# Reading an antibody interface on an anti-sigma factor antagonist, one trial at a time

The target is an anti-sigma factor antagonist from Ectothiorhodospiraceae, a protein of the kind that helps control bacterial transcription by binding an anti-sigma factor. The binder is an antibody Fv, with one heavy and one light variable domain.

Target sequence: MPLTTSYSDEDGELIIRISGQFDFGLHRDFRDAYRNATGVRRFVVDLADTEYMDSSALGMLLLLREHAESHSSQVELRNVSGELERILRIANFHQLFPMRN

Starting design: VH: QVQLVQSGAEVRKPGASVKVSCKASGDSFRNFVISWVRQAPGQGLEWMGSIDRLFDRAAYAQKFQGRVTITADESTSTAYMELSSLRSEDTAIYYCARSTILLLWFNSWGKGTLVTVSS VL: DIQMTQSPSTLSASIGDRVTITCRASEGIDMVLAWYQQKPGKAPKLLIYKASNLESGAPSRFSGSGSGTDFTLTISSLQPDDFATYYCQQSLFPPYTFGGGTKLEIK

Residues are numbered sequentially along each chain. Everything below, structures and outcomes alike, is computed from predicted complexes judged at their interface; nothing is measured.

In the starting design, the heavy chain covers a largely greasy patch of the target. Its Leu54 and Phe55 reach target Ile87, Phe55 also touches target Leu58, and Leu102 rests between target Leu58 and Phe93. Heavy Asp52 hydrogen-bonds to target Ser55. The light chain meets a more charged surface: its Glu27 and Asp30 form salt bridges with target Arg28 and Arg31, and its Lys50 pairs with target Glu66. Light Leu92, Phe93 and Pro94 lie along target Phe24, His27, Arg28 and Arg31.

Each trial alters the best design so far. Pause at each heading and guess the result.

## Trial 1: heavy Phe55Trp + heavy Leu102Ala + light Asp30Glu

Variant heavy Phe55Trp + heavy Leu102Ala + light Asp30Glu is predicted to behave as a compromised binder, so the starting design stays the best so far. Heavy Trp55 keeps every contact of Phe55 and adds target Tyr52 and a hydrogen bond to the backbone of target Met53. Heavy Ala102, however, no longer reaches target Phe93, and light Glu30 touches target Arg31 without the salt bridge. The likelier causes are these two losses, though the trial cannot separate them.

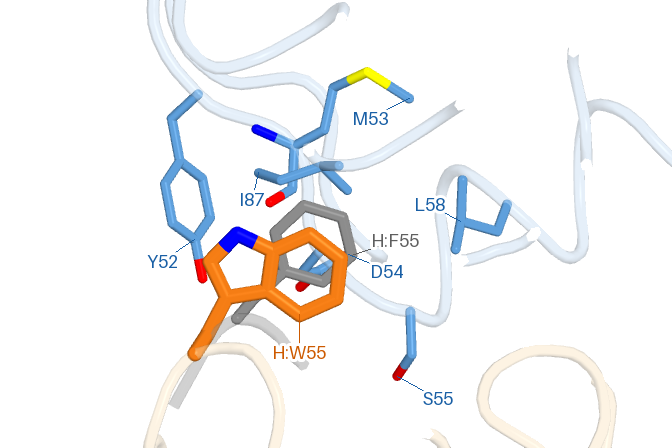
Heavy Phe55Trp, old side chain in gray and new one in orange, with target Tyr52, Met53, Asp54, Ser55, Leu58 and Ile87 in blue. In every panel, a dashed line is a polar contact in that particular model; only those that persist from model to model count as bonds in the text.

## Trial 2: heavy Arg30Ile + heavy Ile101Val

What heavy Arg30Ile + heavy Ile101Val produces, where the target is concerned, is predicted to be unaltered binding, and the best design so far stays as it was. Neither position has a steady target contact before or after. That probably explains the result: even swapping a charged arginine for a greasy isoleucine matters little where the target is not engaged.

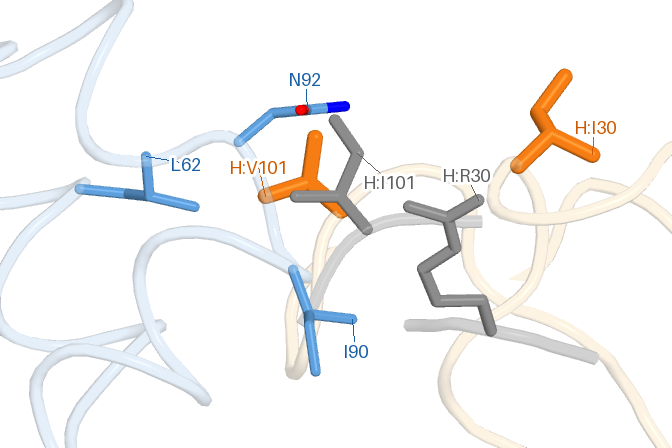
Heavy Ile101Val and heavy Arg30Ile, with target Leu62, Ile90 and Asn92.

## Trial 3: heavy Asn31Leu + heavy Ser99Arg

Introduced into this binder, heavy Asn31Leu + heavy Ser99Arg is a predicted improvement for binding, and both changes are carried forward. Asn31, in CDR-H1, touches nothing steadily; Leu31 settles against target Ile90, a greasy pairing that plausibly helps. Arg99, in CDR-H3, only grazes target Ser55. On the light chain, Asp30 gives up its salt bridge with target Arg31, and both Asp30 and Leu92 now lean on target Leu63. The gain comes despite that lost bridge.

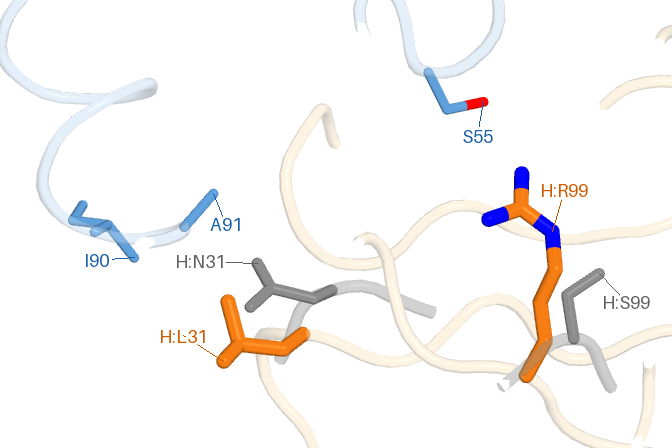
Heavy Asn31Leu and heavy Ser99Arg, with target Ser55, Ile90 and Ala91.

## Trial 4: heavy Leu103Ser + light Asn53Ser + light Pro94Leu

The complex between the target and the heavy Leu103Ser + light Asn53Ser + light Pro94Leu variant is predicted to bind more tightly than the running best, which it replaces. Light Pro94 has only a glancing contact with target Ser56, whereas Leu94 rests on target Phe24, a match of two hydrophobic side chains that may contribute. Heavy Ser103 grazes target Leu62, and light Ser53 touches nothing steadily. Light Asp30 also regains its salt bridge with target Arg31. Which change matters most is not isolated.

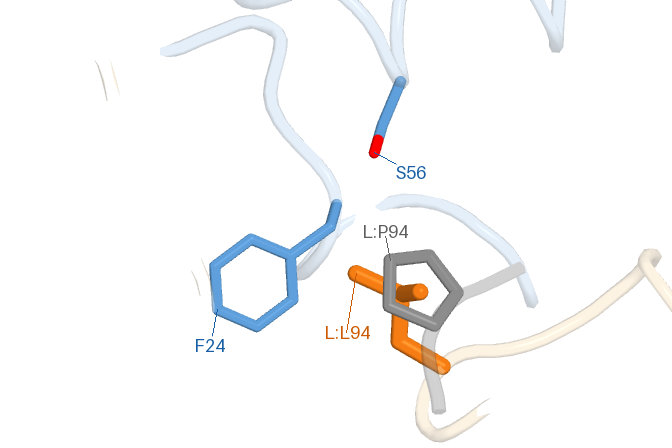
Light Pro94Leu, the old binder laid onto the new pose, with target Phe24 and Ser56.

## Trial 5: heavy Ile101Val + light Phe93Met

Assuming the binder acquires heavy Ile101Val + light Phe93Met, the complex with the target is expected to be more stable, and this variant becomes the best design so far. The altered residues themselves lose contacts: heavy Val101 keeps target Leu58 but leaves Ser55 and Ala91, while light Met93 keeps target His27 and Arg28 but leaves Arg31. Elsewhere, heavy Leu31 gains target Ala91 and heavy Asp52 settles against target Ser55. The benefit may lie in these neighbors, but the contacts do not prove it.

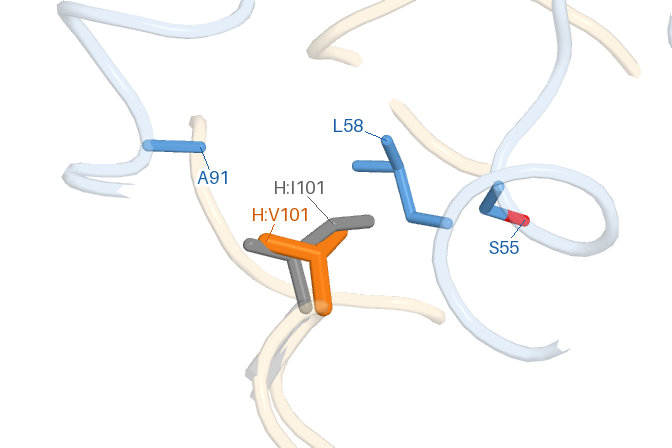
Heavy Ile101Val, with target Ser55, Leu58 and Ala91.

## Trial 6: heavy Arg30Lys + heavy Ser103Gly

Engagement of the target by the heavy Arg30Lys + heavy Ser103Gly variant is predicted to wane, and the best design so far is retained. Heavy Lys30 still lies against target Ile90, as Arg30 now does, and Gly103 still only grazes target Leu62. Heavy Asp52 even gains a hydrogen bond to the backbone of target Ser55. The contacts do not explain the loss.

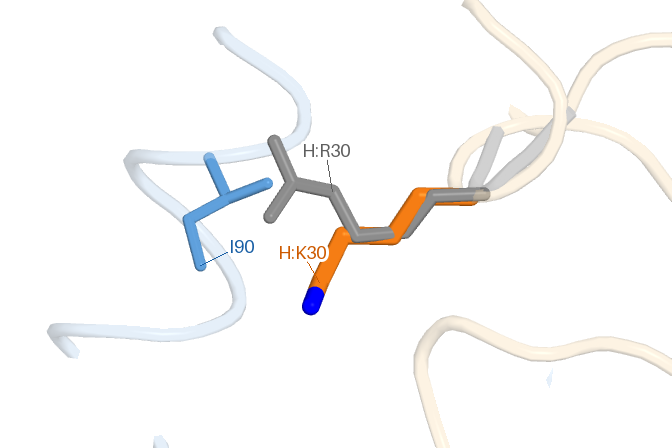
Heavy Arg30Lys, with target Ile90.

## Trial 7: heavy Val33Ile + light Val32Ile

Variant heavy Val33Ile + light Val32Ile is predicted to behave as a severely compromised binder, and it is set aside. Yet heavy Ile33 touches target Ser55 more firmly than Val33 does, and light Ile32 stays against target Leu63. The listed contacts give no reason for so large a drop, a reminder that more contact is not always better.

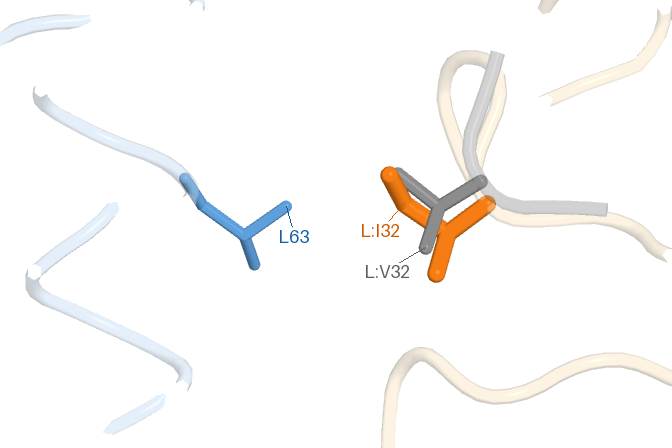
Light Val32Ile, with target Leu63.

## Trial 8: heavy Leu102Gln + light Met31Gly + light Leu94Pro

What heavy Leu102Gln + light Met31Gly + light Leu94Pro produces, where the target is concerned, is predicted to be weaker binding, so the best design so far stands. Heavy Gln102 exchanges its greasy contact with target Phe93 for a hydrogen bond to the backbone of target Ala91. Light Pro94, a return to the starting residue, loses target Phe24. Light position 31 has no steady contact either way. Lost hydrophobic contact at two positions is a reasonable, unseparated explanation.

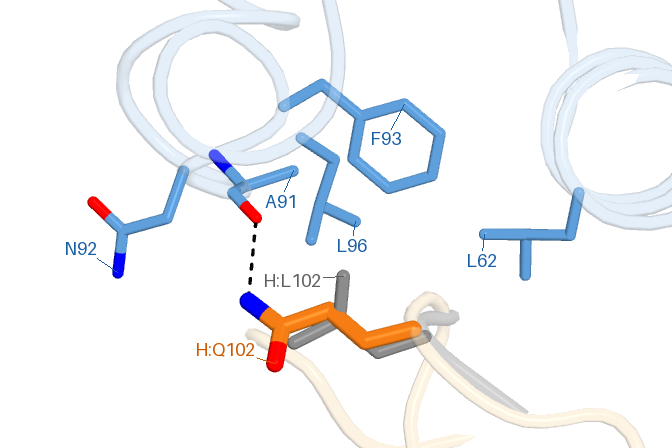
Heavy Leu102Gln, with target Leu62, Ala91, Asn92, Phe93 and Leu96.

## Trial 9: heavy Asp52Glu + heavy Arg99Leu + heavy Leu102Gln + light Asp30Thr

Introduced into this binder, heavy Asp52Glu + heavy Arg99Leu + heavy Leu102Gln + light Asp30Thr is a large predicted setback for binding, and none of it is kept. The model finds no trustworthy placement for this variant, so its new contacts cannot be read. What is at stake is clear: heavy Asp52's hydrogen bond to target Ser55, heavy Leu102's contact with target Phe93, and light Asp30's salt bridge with target Arg31. Uncharged threonine cannot form that bridge, but the blame remains shared.

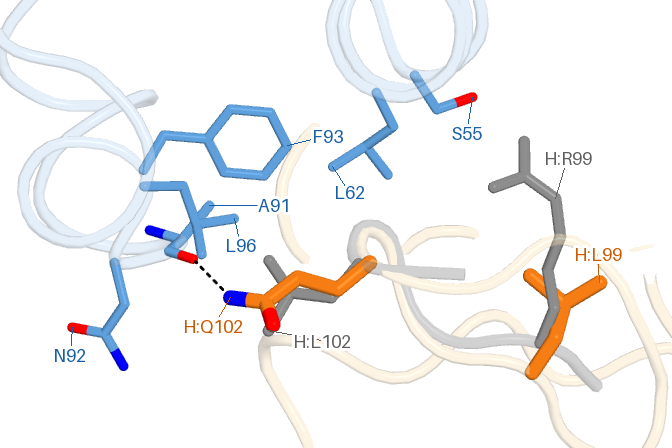
Heavy Leu102Gln and heavy Arg99Leu, with target Ser55, Leu62, Ala91, Asn92, Phe93 and Leu96.

## Trial 10: light Glu27Gly + light Leu94Tyr

The complex between the target and the light Glu27Gly + light Leu94Tyr variant is predicted to bind far less tightly than the running best, which remains in place. Light Glu27 makes a salt bridge with target Arg28; Gly27 has no side chain to replace it, a likely contributor. Light Tyr94 still rests on target Phe24, but light Met93 loses target Arg28.

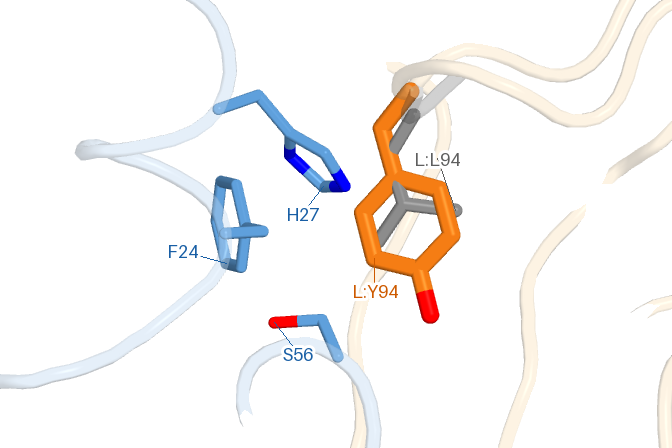
Light Leu94Tyr, with target Phe24, His27 and Ser56.

## Trial 11: light Leu92Arg + light Leu94Ser

Assuming the binder acquires light Leu92Arg + light Leu94Ser, the complex with the target is expected to be far less stable, and the best design so far is unchanged. Light Arg92 touches target Leu63 and hydrogen-bonds to target Tyr34, but it places a positive charge close to target Arg31, and the backbone hydrogen bond from position 92 to target His27 disappears. Light Ser94 merely skims target Phe24 and His27. Charge repulsion is a plausible part of the penalty.

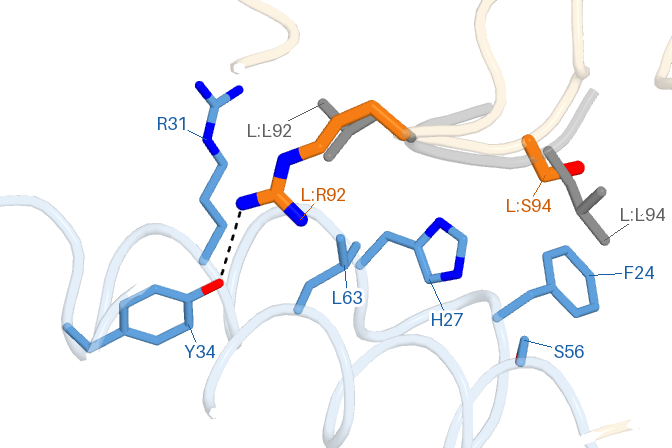
Light Leu92Arg and light Leu94Ser, with target Phe24, His27, Arg31, Tyr34, Ser56 and Leu63.

## Trial 12: heavy Leu31Met + heavy Arg57Asn + light Gly28Lys

Engagement of the target by the heavy Leu31Met + heavy Arg57Asn + light Gly28Lys variant is predicted to wane, and the changes are dropped. Heavy Met31 keeps target Ala91 but loses Ile90. Heavy Asn57 still hydrogen-bonds to target Tyr52 and touches Asp54, but the shorter side chain no longer lies against Tyr52. Light Lys28 preserves the backbone hydrogen bond to target Arg31. The reduced heavy-chain contact may matter, without showing which change costs more.

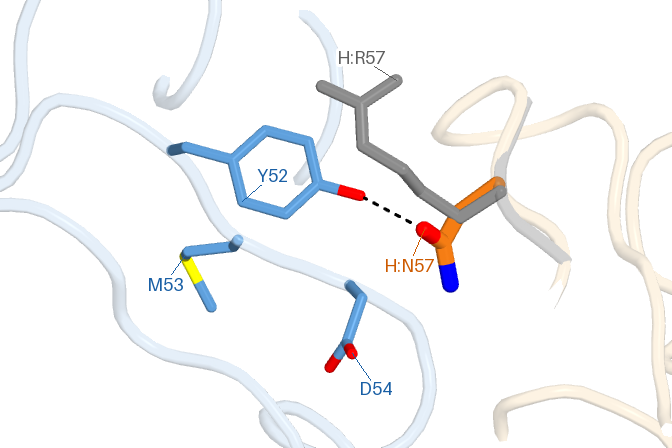
Heavy Arg57Asn, with target Tyr52, Met53 and Asp54.

## Trial 13: heavy Arg30Ile + heavy Asp56Gly + light Met31Ser + light Ser91Ala

Variant heavy Arg30Ile + heavy Asp56Gly + light Met31Ser + light Ser91Ala is predicted to behave as an improved binder, and all four changes are carried forward. Heavy Ile30 has a looser hold on target Ile90 than Arg30, and the other three positions have no steady contact before or after. Heavy Asp52 gains a hydrogen bond to the backbone of target Ser55, and light Leu94 reaches target His27. The same Asp52 bond also appears in weaker variants, so it cannot account for the gain alone.

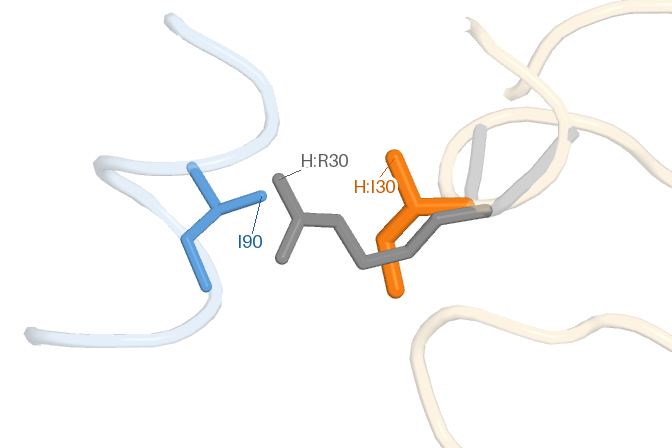
Heavy Arg30Ile, with target Ile90.

## Trial 14: heavy Leu54Tyr + light Met93Arg

What heavy Leu54Tyr + light Met93Arg produces, where the target is concerned, is predicted to be much weaker binding, and the best design so far holds. No reliable placement emerges, so only the old contacts can be discussed: heavy Leu54 sits against target Ile87 and Ile90, and light Met93 against target His27 and Arg28. An arginine near target Arg28 would bring like charges together, one possible reason; the role of Tyr54 is unresolved.

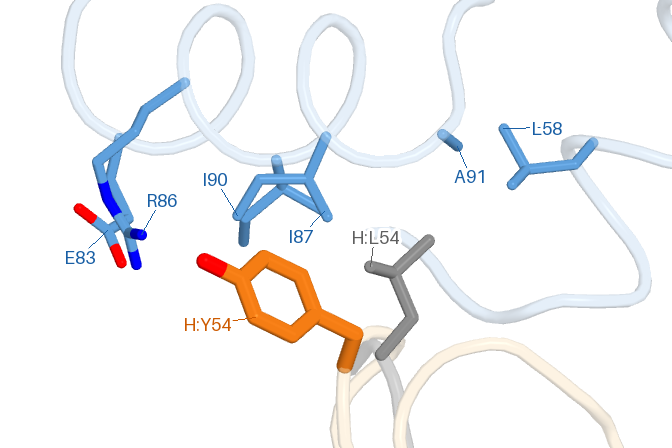
Heavy Leu54Tyr, the variant laid onto the earlier design's pose, with target Leu58, Glu83, Arg86, Ile87, Ile90 and Ala91.

## Trial 15: heavy Leu31Val + heavy Ser103Asp + light Leu92Tyr

Introduced into this binder, heavy Leu31Val + heavy Ser103Asp + light Leu92Tyr is a large predicted setback for binding, and it is not adopted. Heavy Val31, shorter than leucine, only skims target Ile90 and Ala91. Heavy Asp103 still grazes target Leu62, and light Tyr92 still touches target Arg31. Around them, light Asp30 loses its salt bridge with target Arg31 and light Gly28 its backbone hydrogen bond there, while light Glu27 gains a bridge to Arg31. Weaker greasy contact at heavy 31 is one plausible factor among several.

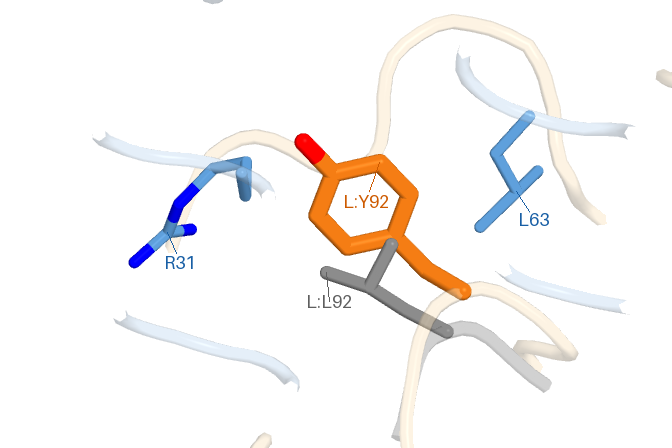
Light Leu92Tyr, with target Arg31 and Leu63.

## The best design overall

The variant from Trial 13 is the overall best, and it is predicted to bind far better than the starting design.

Final design: VH: QVQLVQSGAEVRKPGASVKVSCKASGDSFILFVISWVRQAPGQGLEWMGSIDRLFGRAAYAQKFQGRVTITADESTSTAYMELSSLRSEDTAIYYCARRTVLSLWFNSWGKGTLVTVSS VL: DIQMTQSPSTLSASIGDRVTITCRASEGIDSVLAWYQQKPGKAPKLLIYKASSLESGAPSRFSGSGSGTDFTLTISSLQPDDFATYYCQQALMLPYTFGGGTKLEIK

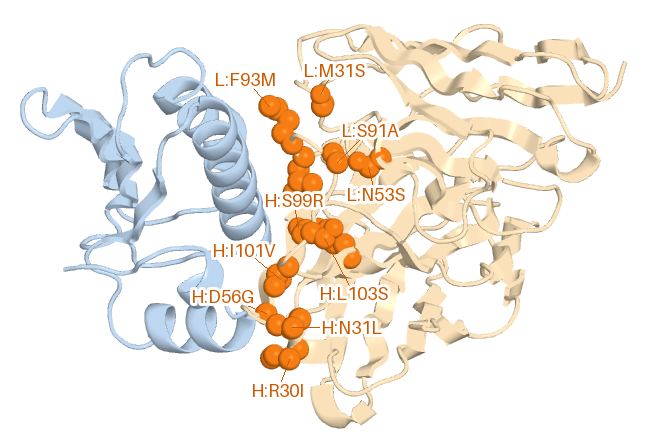
The whole final complex, target in pale blue and binder in pale orange, with the side chains that differ from the start as orange spheres.

## What this target wants from a binder

The predictions favor a greasy heavy-chain surface over target Leu58, Ile87, Ile90, Ala91 and Phe93. Leucine is the best residue tried at heavy 31, where asparagine, methionine and valine all belong to weaker designs. Leucine also suits heavy 102: alanine and glutamine lose or endanger its contact with target Phe93, always alongside other changes. Heavy Leu54 and Phe55 fill the same patch, and the trials offer no supported replacement for either. Beside it, heavy Asp52 and Arg57 supply polar contacts to target Ser55, Tyr52 and Asp54 that seem worth keeping.

The light chain needs acids facing target Arg28 and Arg31, at positions 27 and 30. The bridge from Asp30 is not indispensable, since Trial 3 improves without it, but glutamate and threonine there both appear in weaker variants. Light Lys50, opposite target Glu66, is never tested. Leucine is favored at light 92 and 94; proline, tyrosine and serine at 94 all accompany poorer predictions. Added positive charge at light 92 or 93, near the target's arginines, is best avoided.

Positions with little target contact, such as heavy 30, allow more freedom, though not unlimited freedom: isoleucine is tolerated there, while lysine appears in a weaker pair. Because most changes arrive together, these preferences are best treated as hypotheses to test one substitution at a time.